The target is a DUF4268 domain-containing protein from Enterobacteriaceae.

Target sequence: MPFEVIFSQKDARIQLNISRSDAVENTWLFERLSERKTHIESQFGGMLNWRLLPERKSCQVVCAKAFDGGNKELWPDIISWMIDGMTRLEKAIRPSLQELAVELKKSGLITEGGDE

Starting nanobody, numbered sequentially along the chain: QVQLVESGGGSVQAGGSLRLSCAASGNTSGIAAMGWFRQAPGKEREGVAALIIVFGFTYYADSVKGRFTVSLDNAKNTVYLQMNSLKPEDTALYYCAAWGRRPSLFLGGIKLTRYWGQGTQVTVSA

The predicted pose of the binder on its target:
């Protein structure tokens, strides 16, 4: 599942993490999603941090919230934020991601050469 | 509405084990997360362990990692907290919490509501 939640001492993050085995596919998917950035952010209801991470051969679309990781009293509010944010992020991105994944596979089928 | 019923609290000597249960009932189809919180006398309520069910993530407070395990019986909407190697500082009132998602009639979106149980006492003697 490419949608992740990360809980650290300085922040909580919700993100799409594109980390397939082929870094070229990851960059392609990220660039195609980036072309839809305005639409995706409108559907999300806020700005997102679009990150190309060549050193990890991955790409990310991130929303983070700063919080004090030592303050366990904040857990209920941070959990609420993560659920709401992940729900909105998945709804905003998944249709485009599914469409692009089909296009990526179709390109591979075309290069293999067949009757179709 | 969601109702939460905790059970399994009690008294135990240090080094012992207890297993807490929290059964959710009512409109449970929208539950997105469940978790355990605790409040010791004179202290603020703090998070212990949580499951973000819709995304499959689990979190633990540093003070309980390696000793406590949270798990879910999804068919019964019941979350468990297995507490091993208990210490006197684990003495607290333990609360179950749940997060429900439901449609918002006025905004066409999703409303997120938190529910709390009544708590179950855990007492660990030296």
């Amino acid at each position: 599942m490419p949608f992740e939640v990360i809980f650290s001492q300085k922040d909580a993050r919700i993100q799409l993490n594109i980390s397939r085995s082929d870094a070229v596919e990851n960059t392609w998917l990220f660039e195609r999603l980036s072309e839809r950035k305005t639409h995706i952010e409108s559907q999300f209801g806020g700005m997102l941090n679009w990150r190309l991470l060549p050193e990890r051969k991955s790409c990310q679309v991130v929303c983070a919230k700063a919080f004090d990781g030592g303050n366990k009293e904040l857990w209920p509010d941070i959990i609420s934020w993560m659920i709401d944010g992940m729900t909105r992020l998945e709804k905003a991105i998944r249709p485009s991601l599914q469409e692009l994944a089909v296009e990526l596979k179709k390109s591979g089928l075309i290069t293999e050469g067949g009757d179709e | 509405q969601v109702q939460l019923v905790e059970s399994g609290g009690g008294s135990v000597q240090a080094g012992g084990s207890l297993r807490l249960s929290c059964a959710a009932s009512g409109n449970t189809s929208g539950i997105a997360a469940m978790g355990w919180f605790r409040q010791a006398p004179g202290k603020e309520r703090e998070g212990v362990a949580a499951l973000i069910i819709v995304f499959g993530f689990t979190y633990y407070a540093d003070s309980v990692k390696g000793r406590f395990t949270v798990s879910l019986d999804n068919a019964k909407n019941t979350v468990y907290l297995q507490m091993n190697s208990l210490k006197p500082e684990d003495t607290a009132l333990y609360y179950c919490a749940a997060w429900g998602r439901r449609p918002s009639l006025f905004l066409g979106g999703i409303k997120l509501t938190r529910y709390w149980g009544q708590g179950t006492q855990v007492t660990v003697s030296a």

Every structure and binding effect described here is computed rather than measured.

How would you describe the impact of the binder substitutions F55L and W99F on binding? Negative, the prediction says. In CDR2, F55 rests against the target's M86. In CDR3, W99 covers the target's helical P76, I79, S80 and I83 and hydrogen-bonds to S80. The variant cannot be placed reliably, so its contacts are unknown. Both side chains shrink, and phenylalanine lacks tryptophan's hydrogen-bond donor, so either change could be responsible.

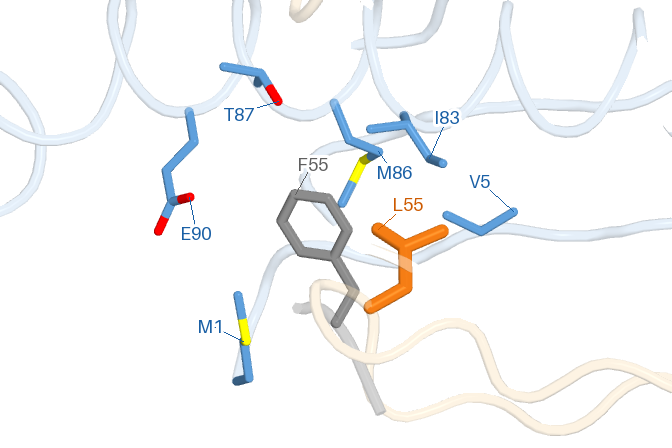
F55L, laid onto the earlier pose near target M1, V5, I83, M86, T87 and E90, with the old side chain gray, the new orange and the target blue. Here and below, any dashes link polar atoms that lie close in one sampled model; the text goes by what most predictions agree on, which may be fewer bonds.

Back on the starting design, would R114F be a gain or a loss for binding? A predicted loss. R114 in CDR3 lies against the target's P76 and forms a salt bridge with its D77. No dependable pose emerges with phenylalanine, which has no charge to offer that aspartate. The missing salt bridge is a plausible cause.

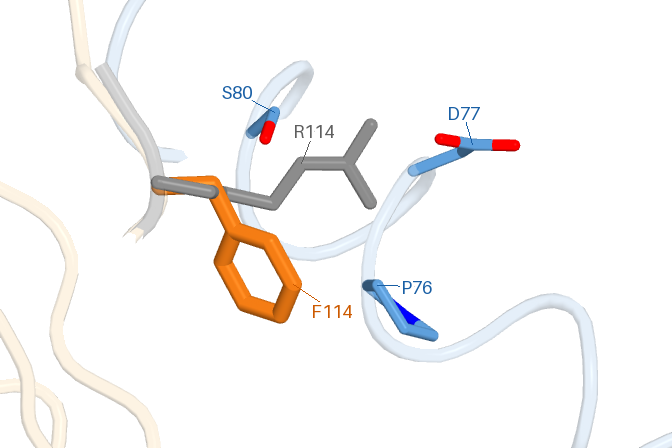
R114F, laid onto the earlier pose beside target P76, D77 and S80.

How does the L112V variant fare against the starting design? It is predicted to fare far better. Leucine at this CDR3 position touches the target's S80 and I83. Valine keeps both and adds D84, while the binder's A50 gains contact with the target's W75. Perhaps the shorter side chain lets the binder settle more closely against the helix. We carry L112V forward.

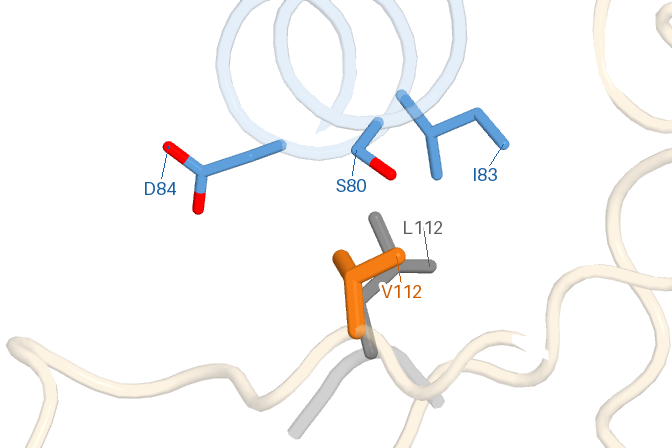
L112V with target S80, I83 and D84.

Do R101V and G108R together reduce affinity? Yes, computed affinity seems to decrease, so neither stays. R101 in CDR3 hydrogen-bonds to the target's T87, whereas valine cannot and only grazes its I83. G108 has no stable partner, and arginine there merely brushes the target's Q43 and K91. The binder's R114 gains a hydrogen bond to the target's P76 backbone, but the new A50 contact disappears. Losing the T87 bond may matter, although the two substitutions are not separated.

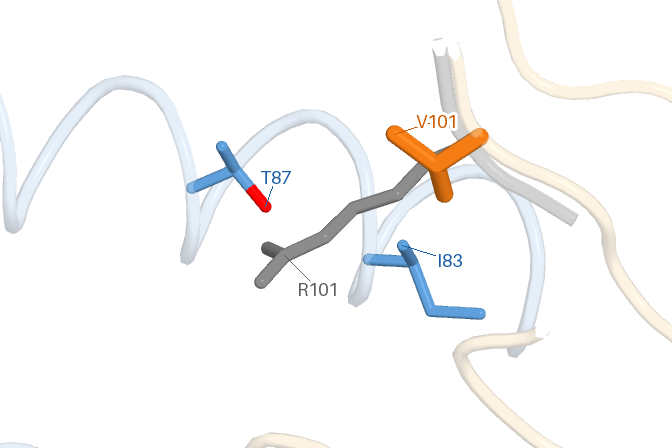
R101V with target I83 and T87.

Does the variant with I52N and F57Y bind more tightly than the best design so far? No, it is predicted to bind far less tightly. In CDR2, I52 sits against the target's I79, while asparagine loses that contact and scarcely reaches its I83. Either ring at binder position 57 meets the target's E4 and V5, and the A50 contact is again lost. Putting a polar amide among hydrophobic residues is the likelier cause, though that is an inference.

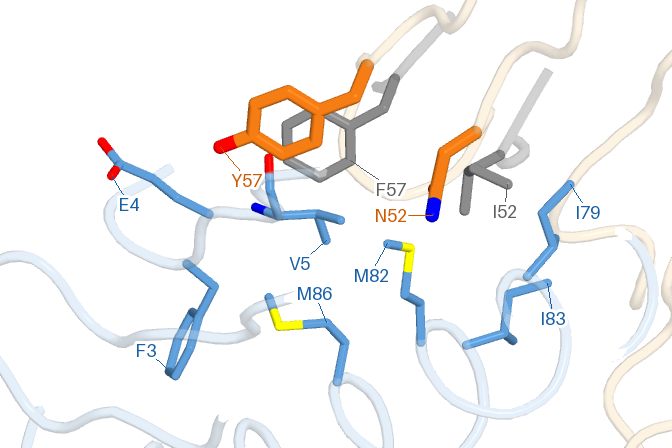
I52N and F57Y with target residues including E4, V5, I79 and I83.

What impact would you expect F55G to have on binding? Negligible, by the calculation. The ring's contacts with the target's M1 and M86 give way to a faint touch on its F3. Meanwhile the binder's A33 and I52 both reach the target's I83, and I52 also meets its V5, which may compensate. We keep the phenylalanine.

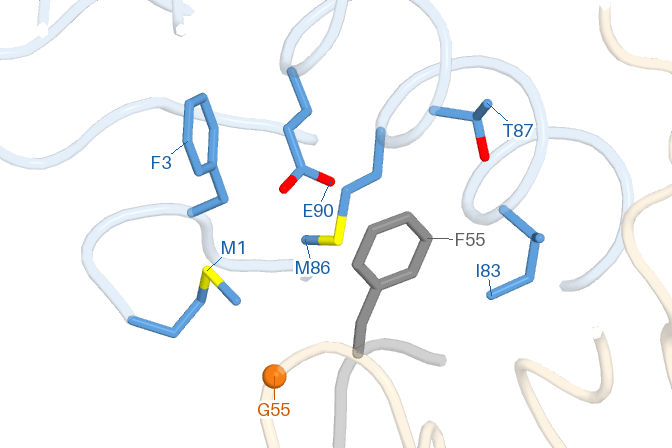
F55G with target residues including M1, F3 and M86.

Would I110N be a gain or a loss? Neither one, as modelled, and it is not adopted. Isoleucine and asparagine at this CDR3 position both lean on the target's T87, suggesting that this contact does not require a hydrophobic side chain.

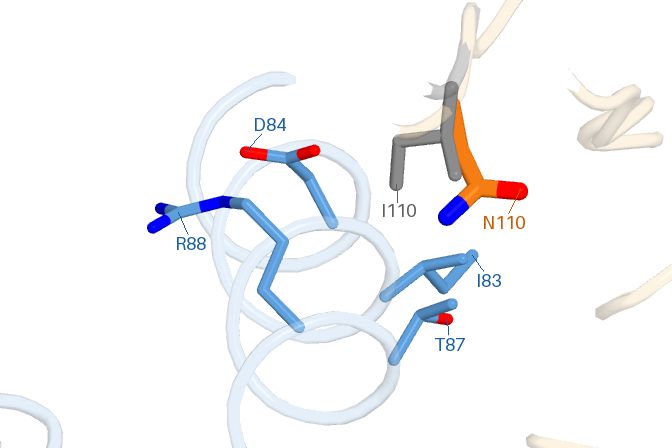
I110N with target I83, D84, T87 and R88.

How does the F55W variant fare against the best design so far? It fares better in the prediction. Where phenylalanine touches the target's M1 and M86, tryptophan spreads across its I83, M86 and T87 and hydrogen-bonds to E90. The binder's R101 gains contact with the target's I83, while its I52 loses the target's I79. Since glycine does as well as phenylalanine here, the benefit probably comes from the indole's longer reach and its NH donor. F55W joins L112V.

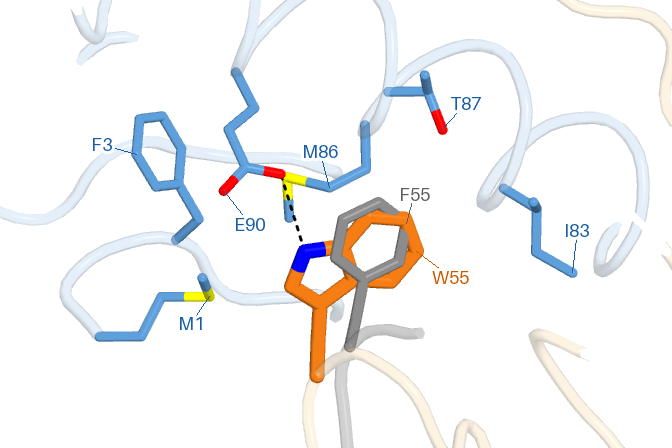
F55W with target M1, F3, I83, M86, T87 and E90.

Does I110D reduce the binder's affinity? No, predicted affinity seems steady. Aspartate keeps the contact with the target's T87 and adds a salt bridge to its K91. The cost of stripping water from those charges may cancel their attraction. I110 stays.

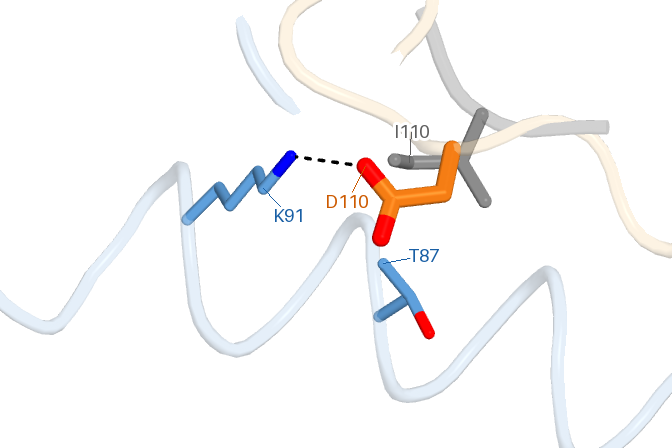
I110D with target T87 and K91.

Does the G109E variant bind more tightly? No, it is expected to bind about as tightly, and we leave it behind. Neither residue at this CDR3 position makes a lasting contact with the target. The binder's G108 backbone gains a hydrogen bond to the target's K91, and its R114 loses one to the target's S80, possibly an even trade.

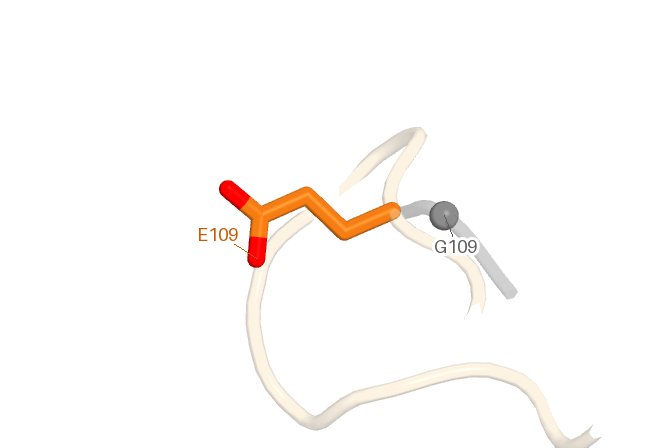
G109E, with no target residue close enough to draw.

How would you describe the impact of V54R with S104D? Positive, according to the prediction. V54 in CDR2 has no consistent partner, but arginine reaches the target's E90 and forms a salt bridge. Position 104 in CDR3 makes no regular contact before or after. The new charge pair is the natural explanation, although no variant isolates it. Both substitutions are carried forward.

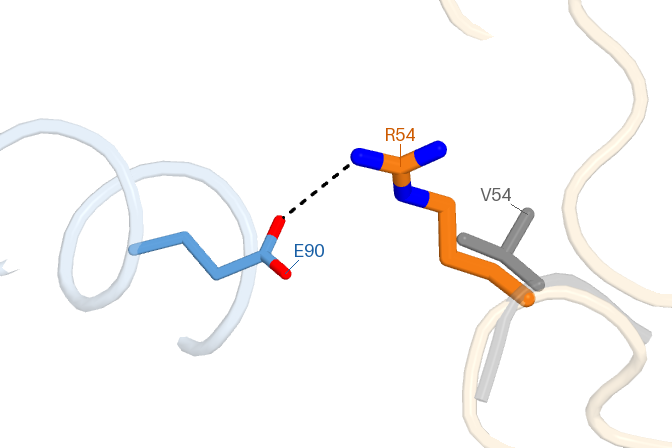
V54R with target E90.

Would R54K with R101H be a gain or a loss? A large predicted loss. Lysine preserves the salt bridge with the target's E90. R101 presses against the target's I83 and T87 and hydrogen-bonds to T87, but the shorter histidine hardly reaches either. The binder's E44 also comes close to the target's E73, a like charge. Both variants that replace R101 do worse, which points to that arginine, though each carries a second substitution.

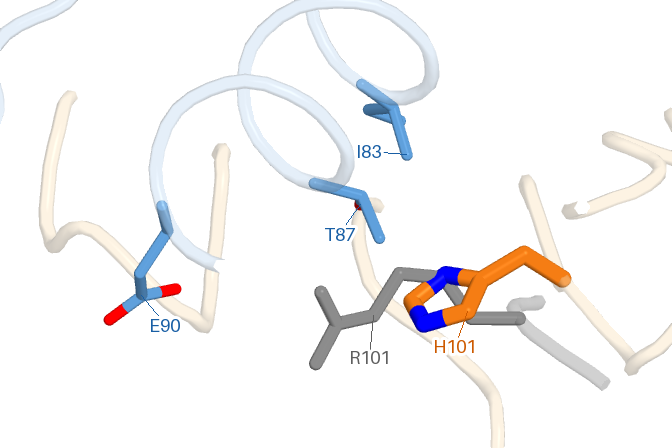
R101H with target I83, T87 and E90.

Does the R114Y variant bind more tightly than the best design so far? No, far less tightly, as computed. Here R114 contacts the target's P76, pairs with its D77 and hydrogen-bonds to its S80. With tyrosine, the complex is too uncertain to read contacts from. Two aromatic replacements now do worse, suggesting that this site favors arginine's positive charge and flexible reach.

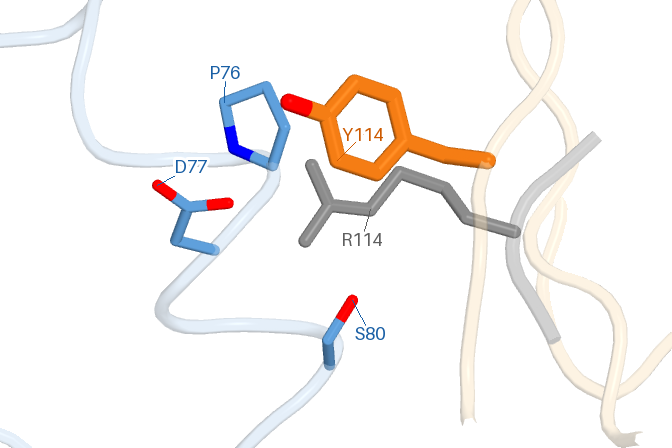
R114Y with target P76, D77 and S80.

What is the impact of Y59N on binding? Negligible, the calculation suggests. In CDR2, Y59 touches the target's F7 and W75 and hydrogen-bonds to its V5 backbone. Asparagine keeps both aromatic neighbors but loses the bond. Elsewhere the binder's R54 and W99 gain contacts while its A33 and I52 lose some, so the changes may balance. Y59 is retained.

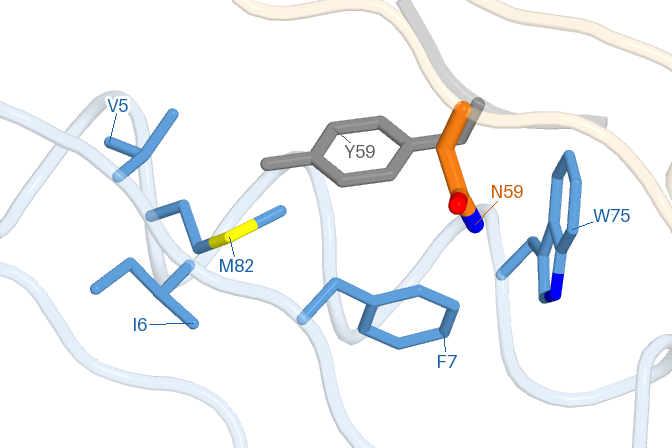
Y59N with target V5, I6, F7, W75 and M82.

Would A50M be a gain or a loss? Neither, in the prediction. Alanine at this CDR2 position only skims the target's W75 and I79, whereas methionine fits against both and reaches its F7. The binder's A61 also meets the target's W75, and its R114 bonds to the target's P76 backbone. These added contacts do not explain the unchanged outcome, and A50 stays.

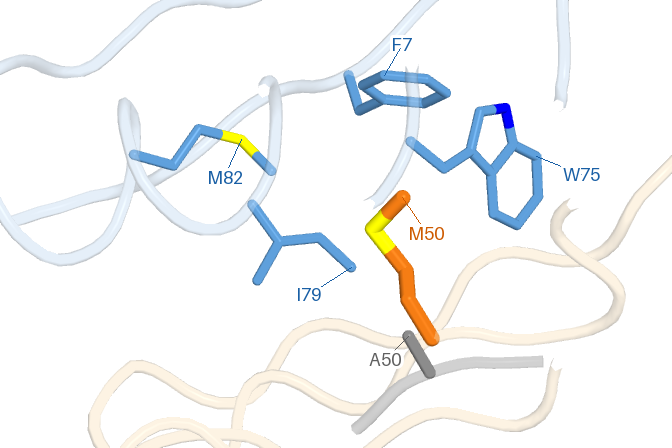
A50M with target F7, W75, I79 and M82.

How does the variant with F57Y and Y59R fare against the best design so far? It is predicted to fare better, and both substitutions are kept. F57 lies on the target's E4 and V5, while tyrosine lies along the strand at V5, I6 and F7 and hydrogen-bonds to the F7 backbone. Arginine at binder position 59 keeps the contacts with the target's F7 and W75 and moves the backbone hydrogen bond from V5 to F7. The binder's W55 gains the target's F3 and V5, though its A33 loses the target's I83. A closer fit to the strand may explain the gain, but neither substitution can take the credit alone.

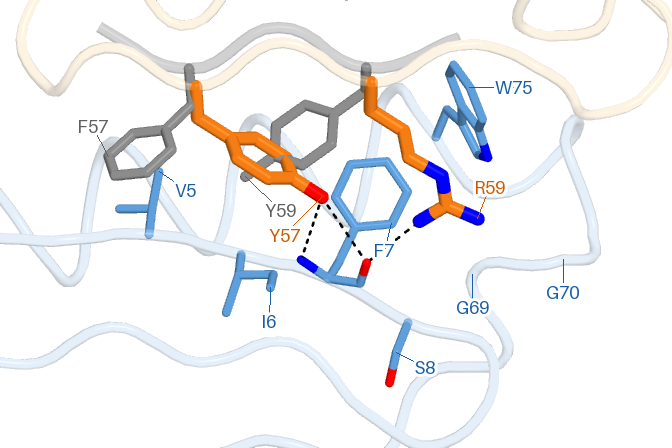
F57Y and Y59R with target residues including V5, I6, F7 and W75.

This variant is the best design overall. It carries V54R, F55W, F57Y, Y59R, S104D and L112V, and is predicted to bind far better than the starting nanobody, in a confidently modelled pose.

Final sequence: QVQLVESGGGSVQAGGSLRLSCAASGNTSGIAAMGWFRQAPGKEREGVAALIIRWGYTRYADSVKGRFTVSLDNAKNTVYLQMNSLKPEDTALYYCAAWGRRPDLFLGGIKVTRYWGQGTQVTVSA

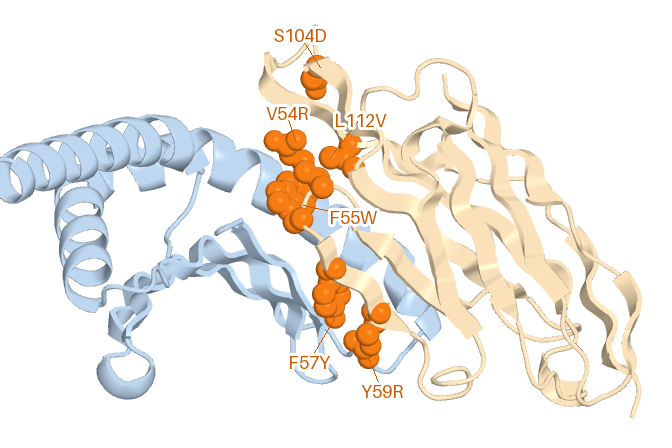
The whole final complex, with the target pale blue, the binder pale orange and the side chains that differ from the start as orange spheres.

So what does this target want from a binder? Along its helical surface, the predictions favor hydrophobic packing combined with hydrogen bonds: the binder's W99 over target P76 to I83, a compact V112 beside target I83 and D84, and a broad W55 over target M86 and T87. They favor arginines at binder positions 114, 101 and probably 54, facing the target's D77, T87 and E90 respectively. Along the strand, they favor side chains that both pack and bond to the target's F7 backbone, as Y57 and R59 do together. The binder's framework, untested here, supplies F37 and W116 against the target's P76, and E46 and G47 against its K72.

The predictions argue against aromatic replacements for the binder's R114 and, less certainly because the substitutions come in pairs, against shortening R101, shrinking W99 or making I52 polar. Extra packing at binder position 50 and an extra salt bridge at 110 bring no predicted benefit, so a new contact is not enough to make a better design.